# Nanobody substitutions against an ester cyclase

The target, an ester cyclase from a Solirubrobacterales bacterium: MSSTINSSIDVALRTQLDYYGEGRYDLAEEVVTADYVDHEAPPGTPAGPEGANAVLRWLRGAFNDLSYQVKDAFGDGDRVAIRLITRGTHTGEFMGKPATGRSFEMEAIHLYRIENGRVAEHWAKRDDLALAHQIGLFE

The starting nanobody: DVQLQESGGGLVQAGGSLRLSCAASGSITGFNLAGWWRQAPGKEREFVARIVLGRYIYLADSVKGRFTISIDSAENTLALQMNRLKPEDTAVYYCFAQERKKYWGQGTQVTVSS

Predicted complex (target, then binder):
């Protein structure tokens, strides 16, 4: 018996791997809803695809080689959790600190709510202290 | 580093079938993403199919219903079954895998004649 892929998991994995993972700004309207809310975004970030692209630009401005290694994915209804390792090199300004050239890897769990085949909301819990220590943010 | 090697390409008439295989020097089930991309002459490389965590399958719209992607863990290969082939499917097909880094095979030519 072939298993049916959970469509919400497929949407979240596409968003994580193609949109964020490949820096595909052109996919924003395809992967997020018009009223998309990123609960992890800096204050003042617009809703929807414009806000998604602002966050992506900010991330890649700081870490131009940002990449994700998916470790686990599961969903229930319209909610999806993805556990992954985030990797990057500190190649641009981040949190007031100029580029250090140091690399990091950081475990994170990303949570998505899916609506009509697109991401409507995003949360994340990240090991930010691991990131900060690895790039020398407090030095 | 991981080495990927495709096989199974060739010439086939429209409506026919081919099965591509990709052998990996490491365990294929150890990749969090494995799949197939293709490149036609004069065009950019385009996505065909992938498997995430060995279970979550995504196929490009242009090949849904005609292509099937699978992992054979006993043979340690990634396969692409291509049915009802069209001339538009003519391309070099590349195996792709990712753990920390992204790895590409050398490619195998698929030519679909009318």
């Amino acid at each position: 018996m072939s298993s049916t892929i959970n469509s919400s998991i497929d949407v979240a994995l596409r968003t994580q791997l193609d949109y964020y993972g490949e820096g595909r700004y052109d996919l924003a309207e395809e992967v997020v809803t018009a009223d998309y809310v990123d609960h992890e975004a800096p204050p003042g970030t617009p809703a929807g695809p414009e806000g998604a692209n602002a966050v992506l630009r900010w991330l890649r401005g700081a870490f131009n080689d940002l990449s994700y290694q998916v470790k686990d994915a599961f969903g229930d209804g319209d909610r999806v959790a993805i556990r992954l390792i985030t990797r990057g090199t500190h190649t641009g300004e981040f949190m007031g600190k100029p580029a250090t050239g140091r690399s990091f890897e950081m475990e994170a769990i990303h949570l998505y709510r899916i609506e009509n085949g697109r991401v409507a909301e995003h949360w994340a819990k990240r090991d930010d202290l691991a990131l900060a220590h690895q790039i020398g943010l407090f030095e | 580093d991981v080495q990927l090697q495709e096989s199974g390409g060739g010439l086939v008439q429209a409506g026919g079938s081919l099965r591509l295989s990709c052998a990996a020097s490491g365990s294929i089930t150890g990749f969090n993403l494995a799949g197939w991309w293709r490149q036609a002459p004069g065009k950019e490389r385009e996505f065909v199919a992938r498997i995430v965590l060995g279970r979550y399958i995504y196929l490009a719209d242009s090949v849904k219903g005609r292509f099937t992607i699978s992992i054979d863990s006993a043979e340690n290969t990634l396969a692409l079954q291509m049915n009802r082939l069209k001339p538009e499917d003519t391309a070099v097909y590349y195996c792709f895998a990712q753990e920390r880094k992204k790895y590409w095979g050398q490619g195998t030519q698929v030519t679909v004649s009318s």

The target site combines a helical face (Ile9, Asp10, Leu13, Arg14, Leu17, Asp18) with strand residues Ser67 through Ala73 and Arg87. Numbering is sequential along each chain, not an antibody scheme. All structures and binding effects are computed, not measured.

Each design modifies the parent sequence, meaning the best nanobody so far, and only improvements carry forward.

## 1. E99Y + R100Y

In the binder's CDR3, Glu99 grazes target Gln69, while Arg100 lies against target Arg87 and salt-bridges target Glu105. What do two tyrosines do to binding?

Predicted binding falls sharply, with no reliable pose. Losing the salt bridge or accommodating two rings could be responsible.

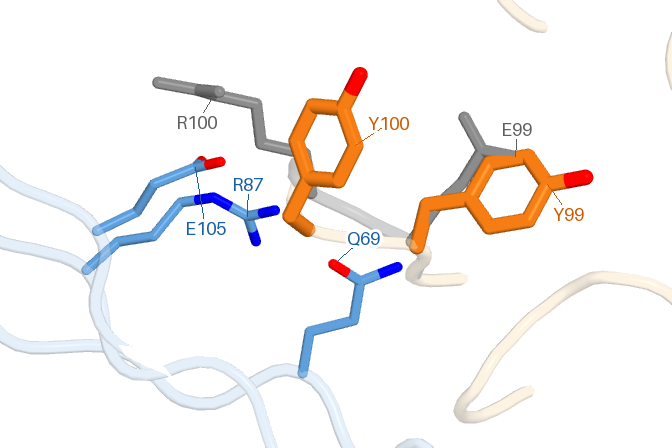
E99Y + R100Y is overlaid on the parent's pose near target Gln69, Arg87 and Glu105, with old side chains gray, new ones orange and target residues blue. These views use one predicted model apiece and draw its polar contacts as dashes; some don't hold up in repeat predictions, and the text doesn't count them.

## 2. L53F + K102N

Binder Leu53, in CDR2, rests on target Val70, Asp72 and Ala73; binder Lys102, in CDR3, pairs with target Glu22. Is it true that these substitutions impair recognition?

True, predicted recognition suffers. The variant's placement is uncertain, but phenylalanine may fit the strand poorly, and neutral asparagine cannot keep the salt bridge.

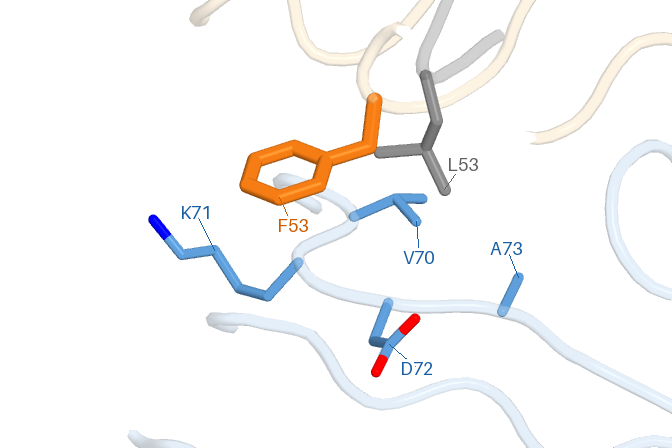
L53F appears with target Val70, Lys71, Asp72 and Ala73.

## 3. R50K + R100V

Binder Arg50, in CDR2, salt-bridges target Asp18, as binder Arg100 does target Glu105. This variant beats the parent sequence: agree or disagree?

Disagree; modelled binding is far worse, and no convincing complex emerges. Lysine keeps the charge but lacks arginine's reach, while valine drops the charge entirely. Either could matter.

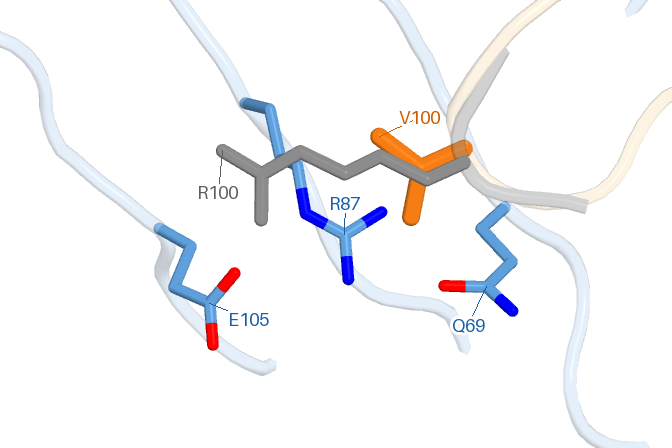
R100V is overlaid on the parent's pose near target Gln69, Arg87 and Glu105.

## 4. V52F + Y56F

In CDR2, Val52 touches target Leu13 and Leu17, while Tyr56 contacts target Ile9 and Leu13 and hydrogen-bonds to target Ala73's backbone. How does binding respond?

It is predicted to weaken greatly, leaving contacts unresolved. A ring at 52 may crowd the helix, though this design cannot separate that from losing the hydroxyl.

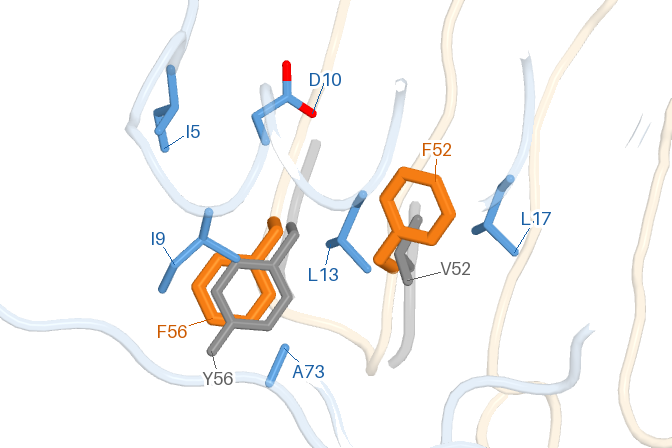
V52F + Y56F appears with target Ile5, Ile9, Asp10, Leu13, Leu17 and Ala73.

## 5. N32Q + L33I

In CDR1, Asn32 brushes target Gln69 and Val70, and Leu33 brushes target Leu17. Would these substitutions impair recognition?

Yes, severely in the prediction, which finds no dependable pose. Such light contacts do not explain so large a loss.

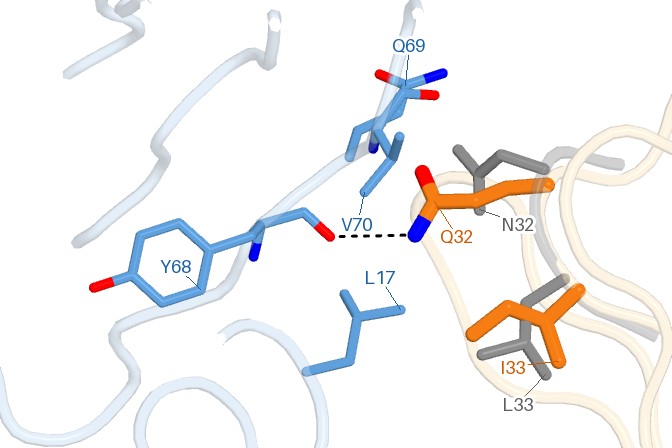
N32Q + L33I appears with target Leu17, Tyr68, Gln69 and Val70.

## 6. I57W + K102M

Binder Ile57, in CDR2, scarcely reaches target Asp10, and binder Lys102 pairs with target Glu22. Is this variant the better binder?

No, it is expected to bind worse, and its docking is unclear. Tryptophan's bulk or methionine's lack of charge may contribute.

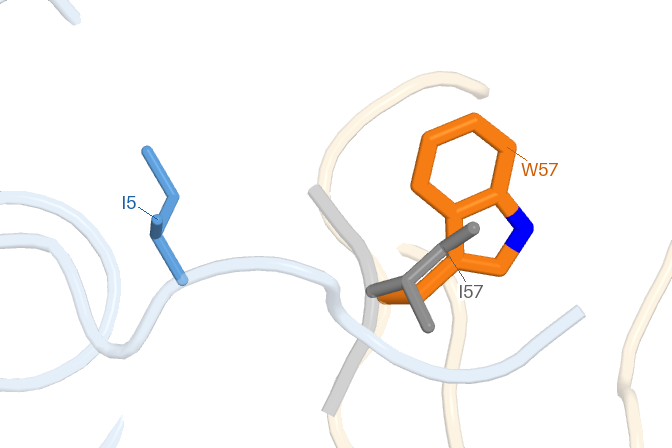
I57W appears with target Ile5.

## 7. R50K + K102L

Binder Arg50 and Lys102 form salt bridges with target Asp18 and Glu22, respectively. What is the consequence of replacing both?

Computed binding is greatly reduced, without a credible pose. Both designs containing R50K fare badly, suggesting that lysine cannot replace this arginine, although neither isolates it.

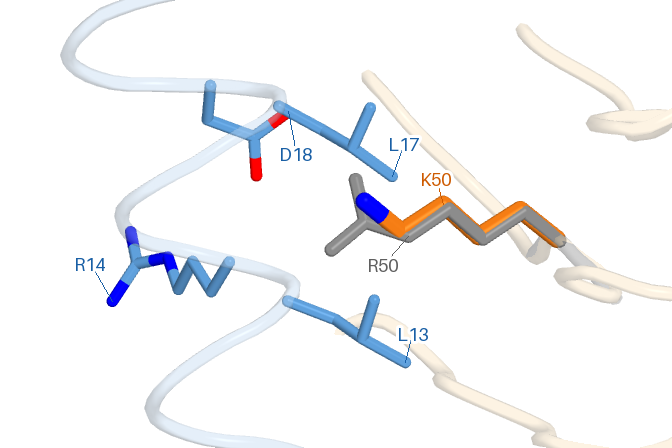
R50K is overlaid on the parent's pose near target Leu13, Arg14, Leu17 and Asp18.

## 8. Y58R

Binder Tyr58, in CDR2, leans on target Arg14. Arginine here would impair recognition: true?

Not true; predicted recognition improves, and Y58R joins the parent sequence. Arg58 still contacts target Arg14 and adds a salt bridge to target Asp10, which probably outweighs repulsion between the arginines. Elsewhere, binder Asn32 settles against target Val70, hydrogen-bonding to its backbone and to target Gln69, while binder Val52 loses contact with target Leu17.

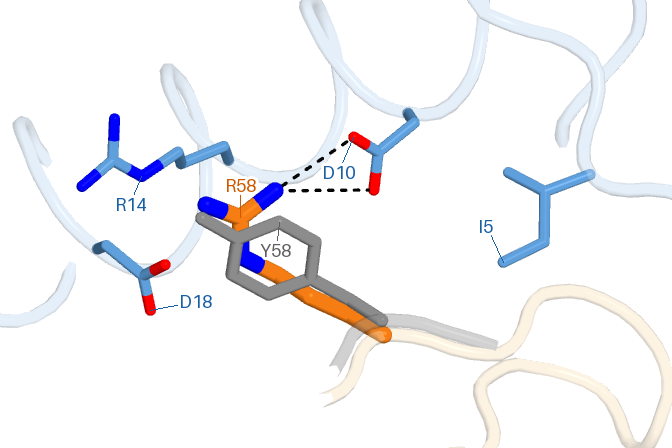
Y58R appears with target Ile5, Asp10, Arg14 and Asp18.

## 9. V52N + Y56W

Binder Val52 now touches target Leu13 and Val70; binder Tyr56 still meets target Ile9, Leu13 and Ala73. Does this variant outperform the parent sequence?

No, predicted binding is far worse, with no trustworthy placement. Polar asparagine may suit this hydrophobic patch poorly, and tryptophan may be too large.

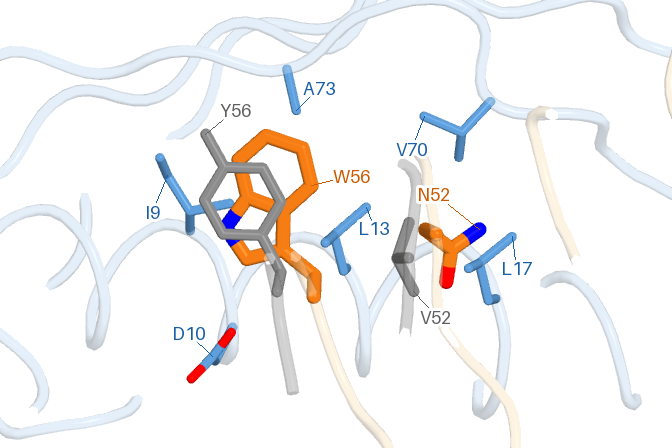
V52N + Y56W appears with target Ile9, Asp10, Leu13, Leu17, Val70 and Ala73.

## 10. R50H + K102Y

Binder Arg50 and Lys102 still pair with target Asp18 and Glu22. What do these ring-bearing replacements mean for binding?

Modelled binding drops steeply, and the pose is undetermined. Histidine is mostly neutral and tyrosine uncharged, so both salt bridges probably disappear.

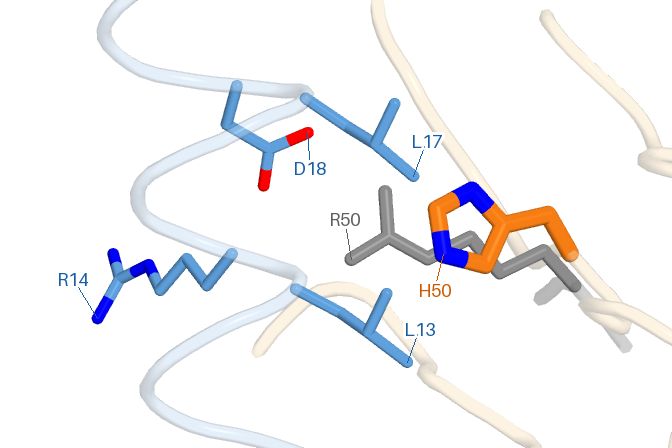
R50H appears with target Leu13, Arg14, Leu17 and Asp18.

## 11. Y56F + E99G

Binder Tyr56 touches target Ile9 and Leu13 and hydrogen-bonds to target Ala73's backbone. Binder Glu99's backbone now hydrogen-bonds to target Gln69. Would these substitutions harm recognition?

No, recognition is predicted to improve, and both carry forward. Phe56 nestles against target Ile9, Leu13 and Ala73, while Gly99 only skims target Gln69 and Arg87. A plain ring may suit the nonpolar patch, or glycine may relax CDR3. In hindsight, V52F looks the likelier problem in design 4.

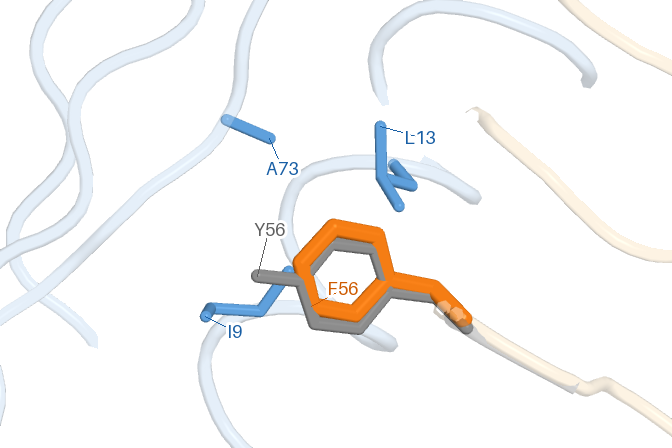
Y56F appears with target Ile9, Leu13 and Ala73.

## 12. L53R + G99H

Binder Leu53 lies along target Val70 through Ala73, and binder Gly99 skims target Gln69 and Arg87. This variant binds better: agree or disagree?

Disagree; it is computed to bind far worse and cannot be placed reliably. Arginine might repel target Lys71, while histidine might crowd the loop.

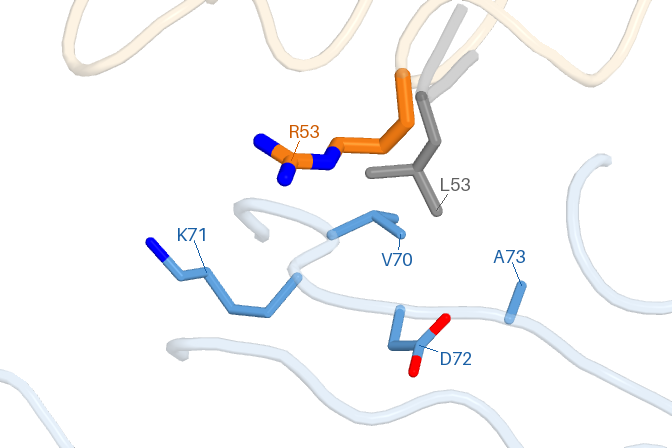
L53R appears with target Val70, Lys71, Asp72 and Ala73.

## 13. A34V + R100E

Binder Ala34, in CDR1, makes no persistent target contact. Binder Arg100 pairs with target Glu105 beside the positive target Arg87. How does binding change?

Predicted binding is enhanced, and both substitutions enter the parent sequence. Glu100 rests against target Arg87, without an assigned salt bridge, and Val34 still lacks steady contact. Relieving repulsion plausibly outweighs the lost pairing, though valine could help by shaping the nanobody.

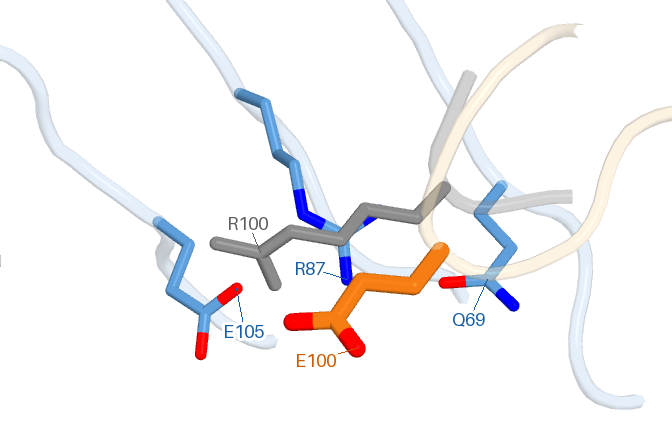
R100E appears with target Gln69, Arg87 and Glu105.

## 14. L53E

Binder Leu53 now covers target Val70, Lys71 and Asp72. Is it true that glutamate impairs recognition?

True, modelled recognition is impaired. Glu53 keeps target Val70 and Lys71 but loses target Asp72, probably because their negative charges repel.

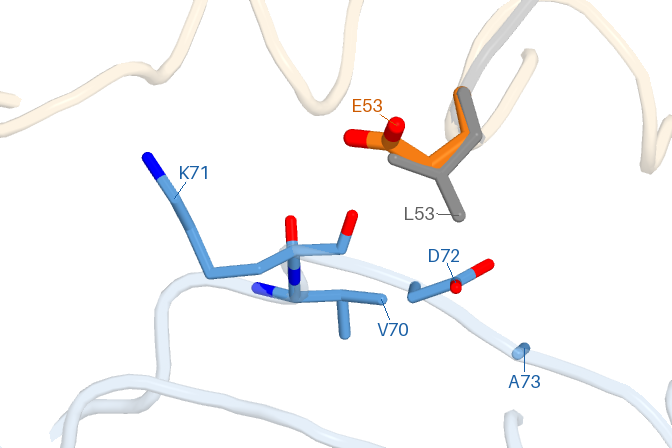
L53E appears with target Val70, Lys71, Asp72 and Ala73.

## 15. F56Y + R58S

Binder Phe56 contacts target Ile9, Leu13 and Ala73; binder Arg58 salt-bridges target Asp10 and touches target Arg14. Does this variant surpass the parent sequence?

No, expected binding is worse. Tyr56 regains its hydrogen bond to target Ala73's backbone, while Ser58 hydrogen-bonds to target Asp10 and leaves target Arg14. These bonds apparently cannot replace the lost salt bridge and packing.

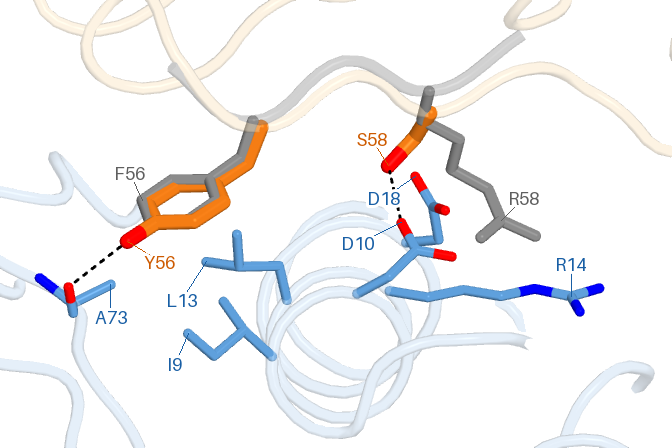
F56Y + R58S appears with target Ile9, Asp10, Leu13, Arg14, Asp18 and Ala73.

## 16. L53Q + G99T

Binder Leu53 covers target Val70, Lys71 and Asp72, and binder Gly99's backbone now hydrogen-bonds to target Gln69. What follows for binding?

It is predicted to decline. Gln53 touches target Val70 and Lys71 and hydrogen-bonds to the latter's backbone, but loses target Asp72. Thr99 merely grazes target Gln69 and Arg87. Poorer packing or the missing bond at 99 could explain this.

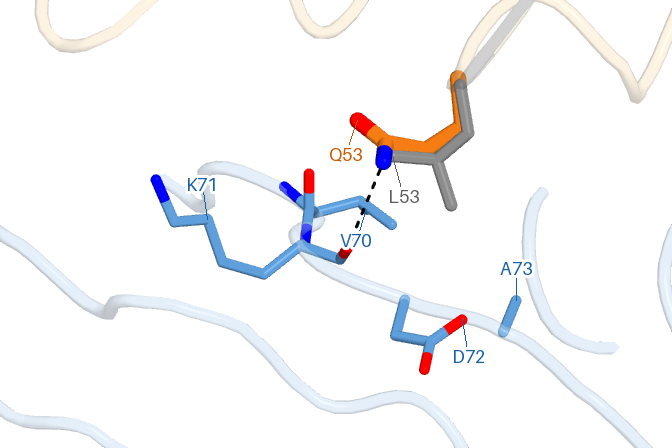
L53Q appears with target Val70, Lys71, Asp72 and Ala73.

## 17. L53G

Binder Leu53 still sits on target Val70, Lys71 and Asp72. Glycine here would impair recognition: true?

True, and the predicted loss is large. Gly53 holds no lasting target contact, suggesting that leucine's side chain anchors CDR2 to the strand.

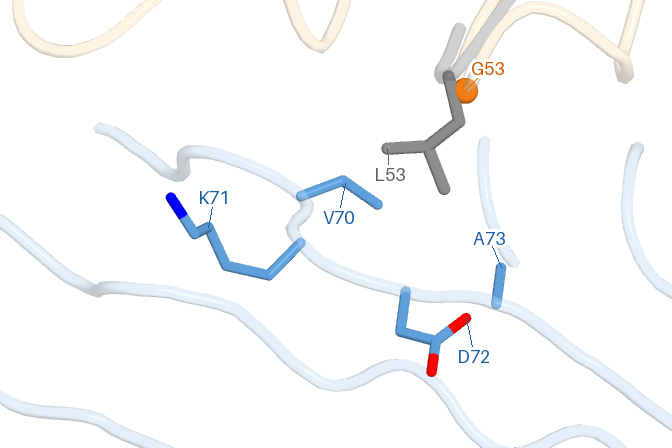
L53G appears with target Val70, Lys71, Asp72 and Ala73.

## What this target wants

The best overall is design 13, carrying A34V + Y56F + Y58R + E99G + R100E and predicted to bind far better than the start. Its interface is modelled with moderate confidence.

Its sequence: DVQLQESGGGLVQAGGSLRLSCAASGSITGFNLVGWWRQAPGKEREFVARIVLGRFIRLADSVKGRFTISIDSAENTLALQMNRLKPEDTAVYYCFAQGEKKYWGQGTQVTVSS

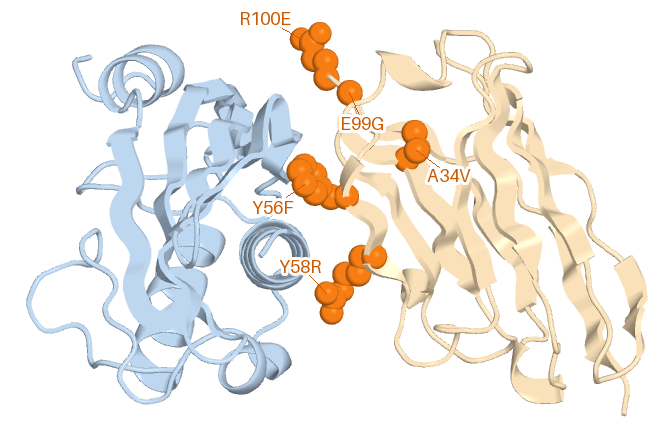
The final complex shows the target pale blue, the binder pale orange and side chains that differ from the start as orange spheres.

The predictions favor a hydrophobic CDR2 center: compact Val52 against target Leu13 and Val70, aliphatic Leu53 along target Val70 to Asp72, and aromatic Phe56 against target Ile9, Leu13 and Ala73. Long, positive side chains flank it, with binder Arg50 and Arg58 reaching target Asp18 and Asp10. Only Leu53 and Arg58 are supported by single substitutions.

Binder Asn32, Gln98 and the backbone of Gly99 hydrogen-bond along target Tyr68 to Val70. Near target Arg87, glutamate appears preferable to arginine at binder position 100. Every design replacing binder Lys102 fares worse, but its salt bridge is absent from the final model, leaving its importance uncertain.

The predictions disfavor glycine or glutamate at binder position 53. Less certainly, because the substitutions come in pairs, they also disfavor aromatic or polar residues at 52 and 53, replacing Arg50, shortening Arg58, enlarging Gly99 and altering Asn32 and Leu33 together.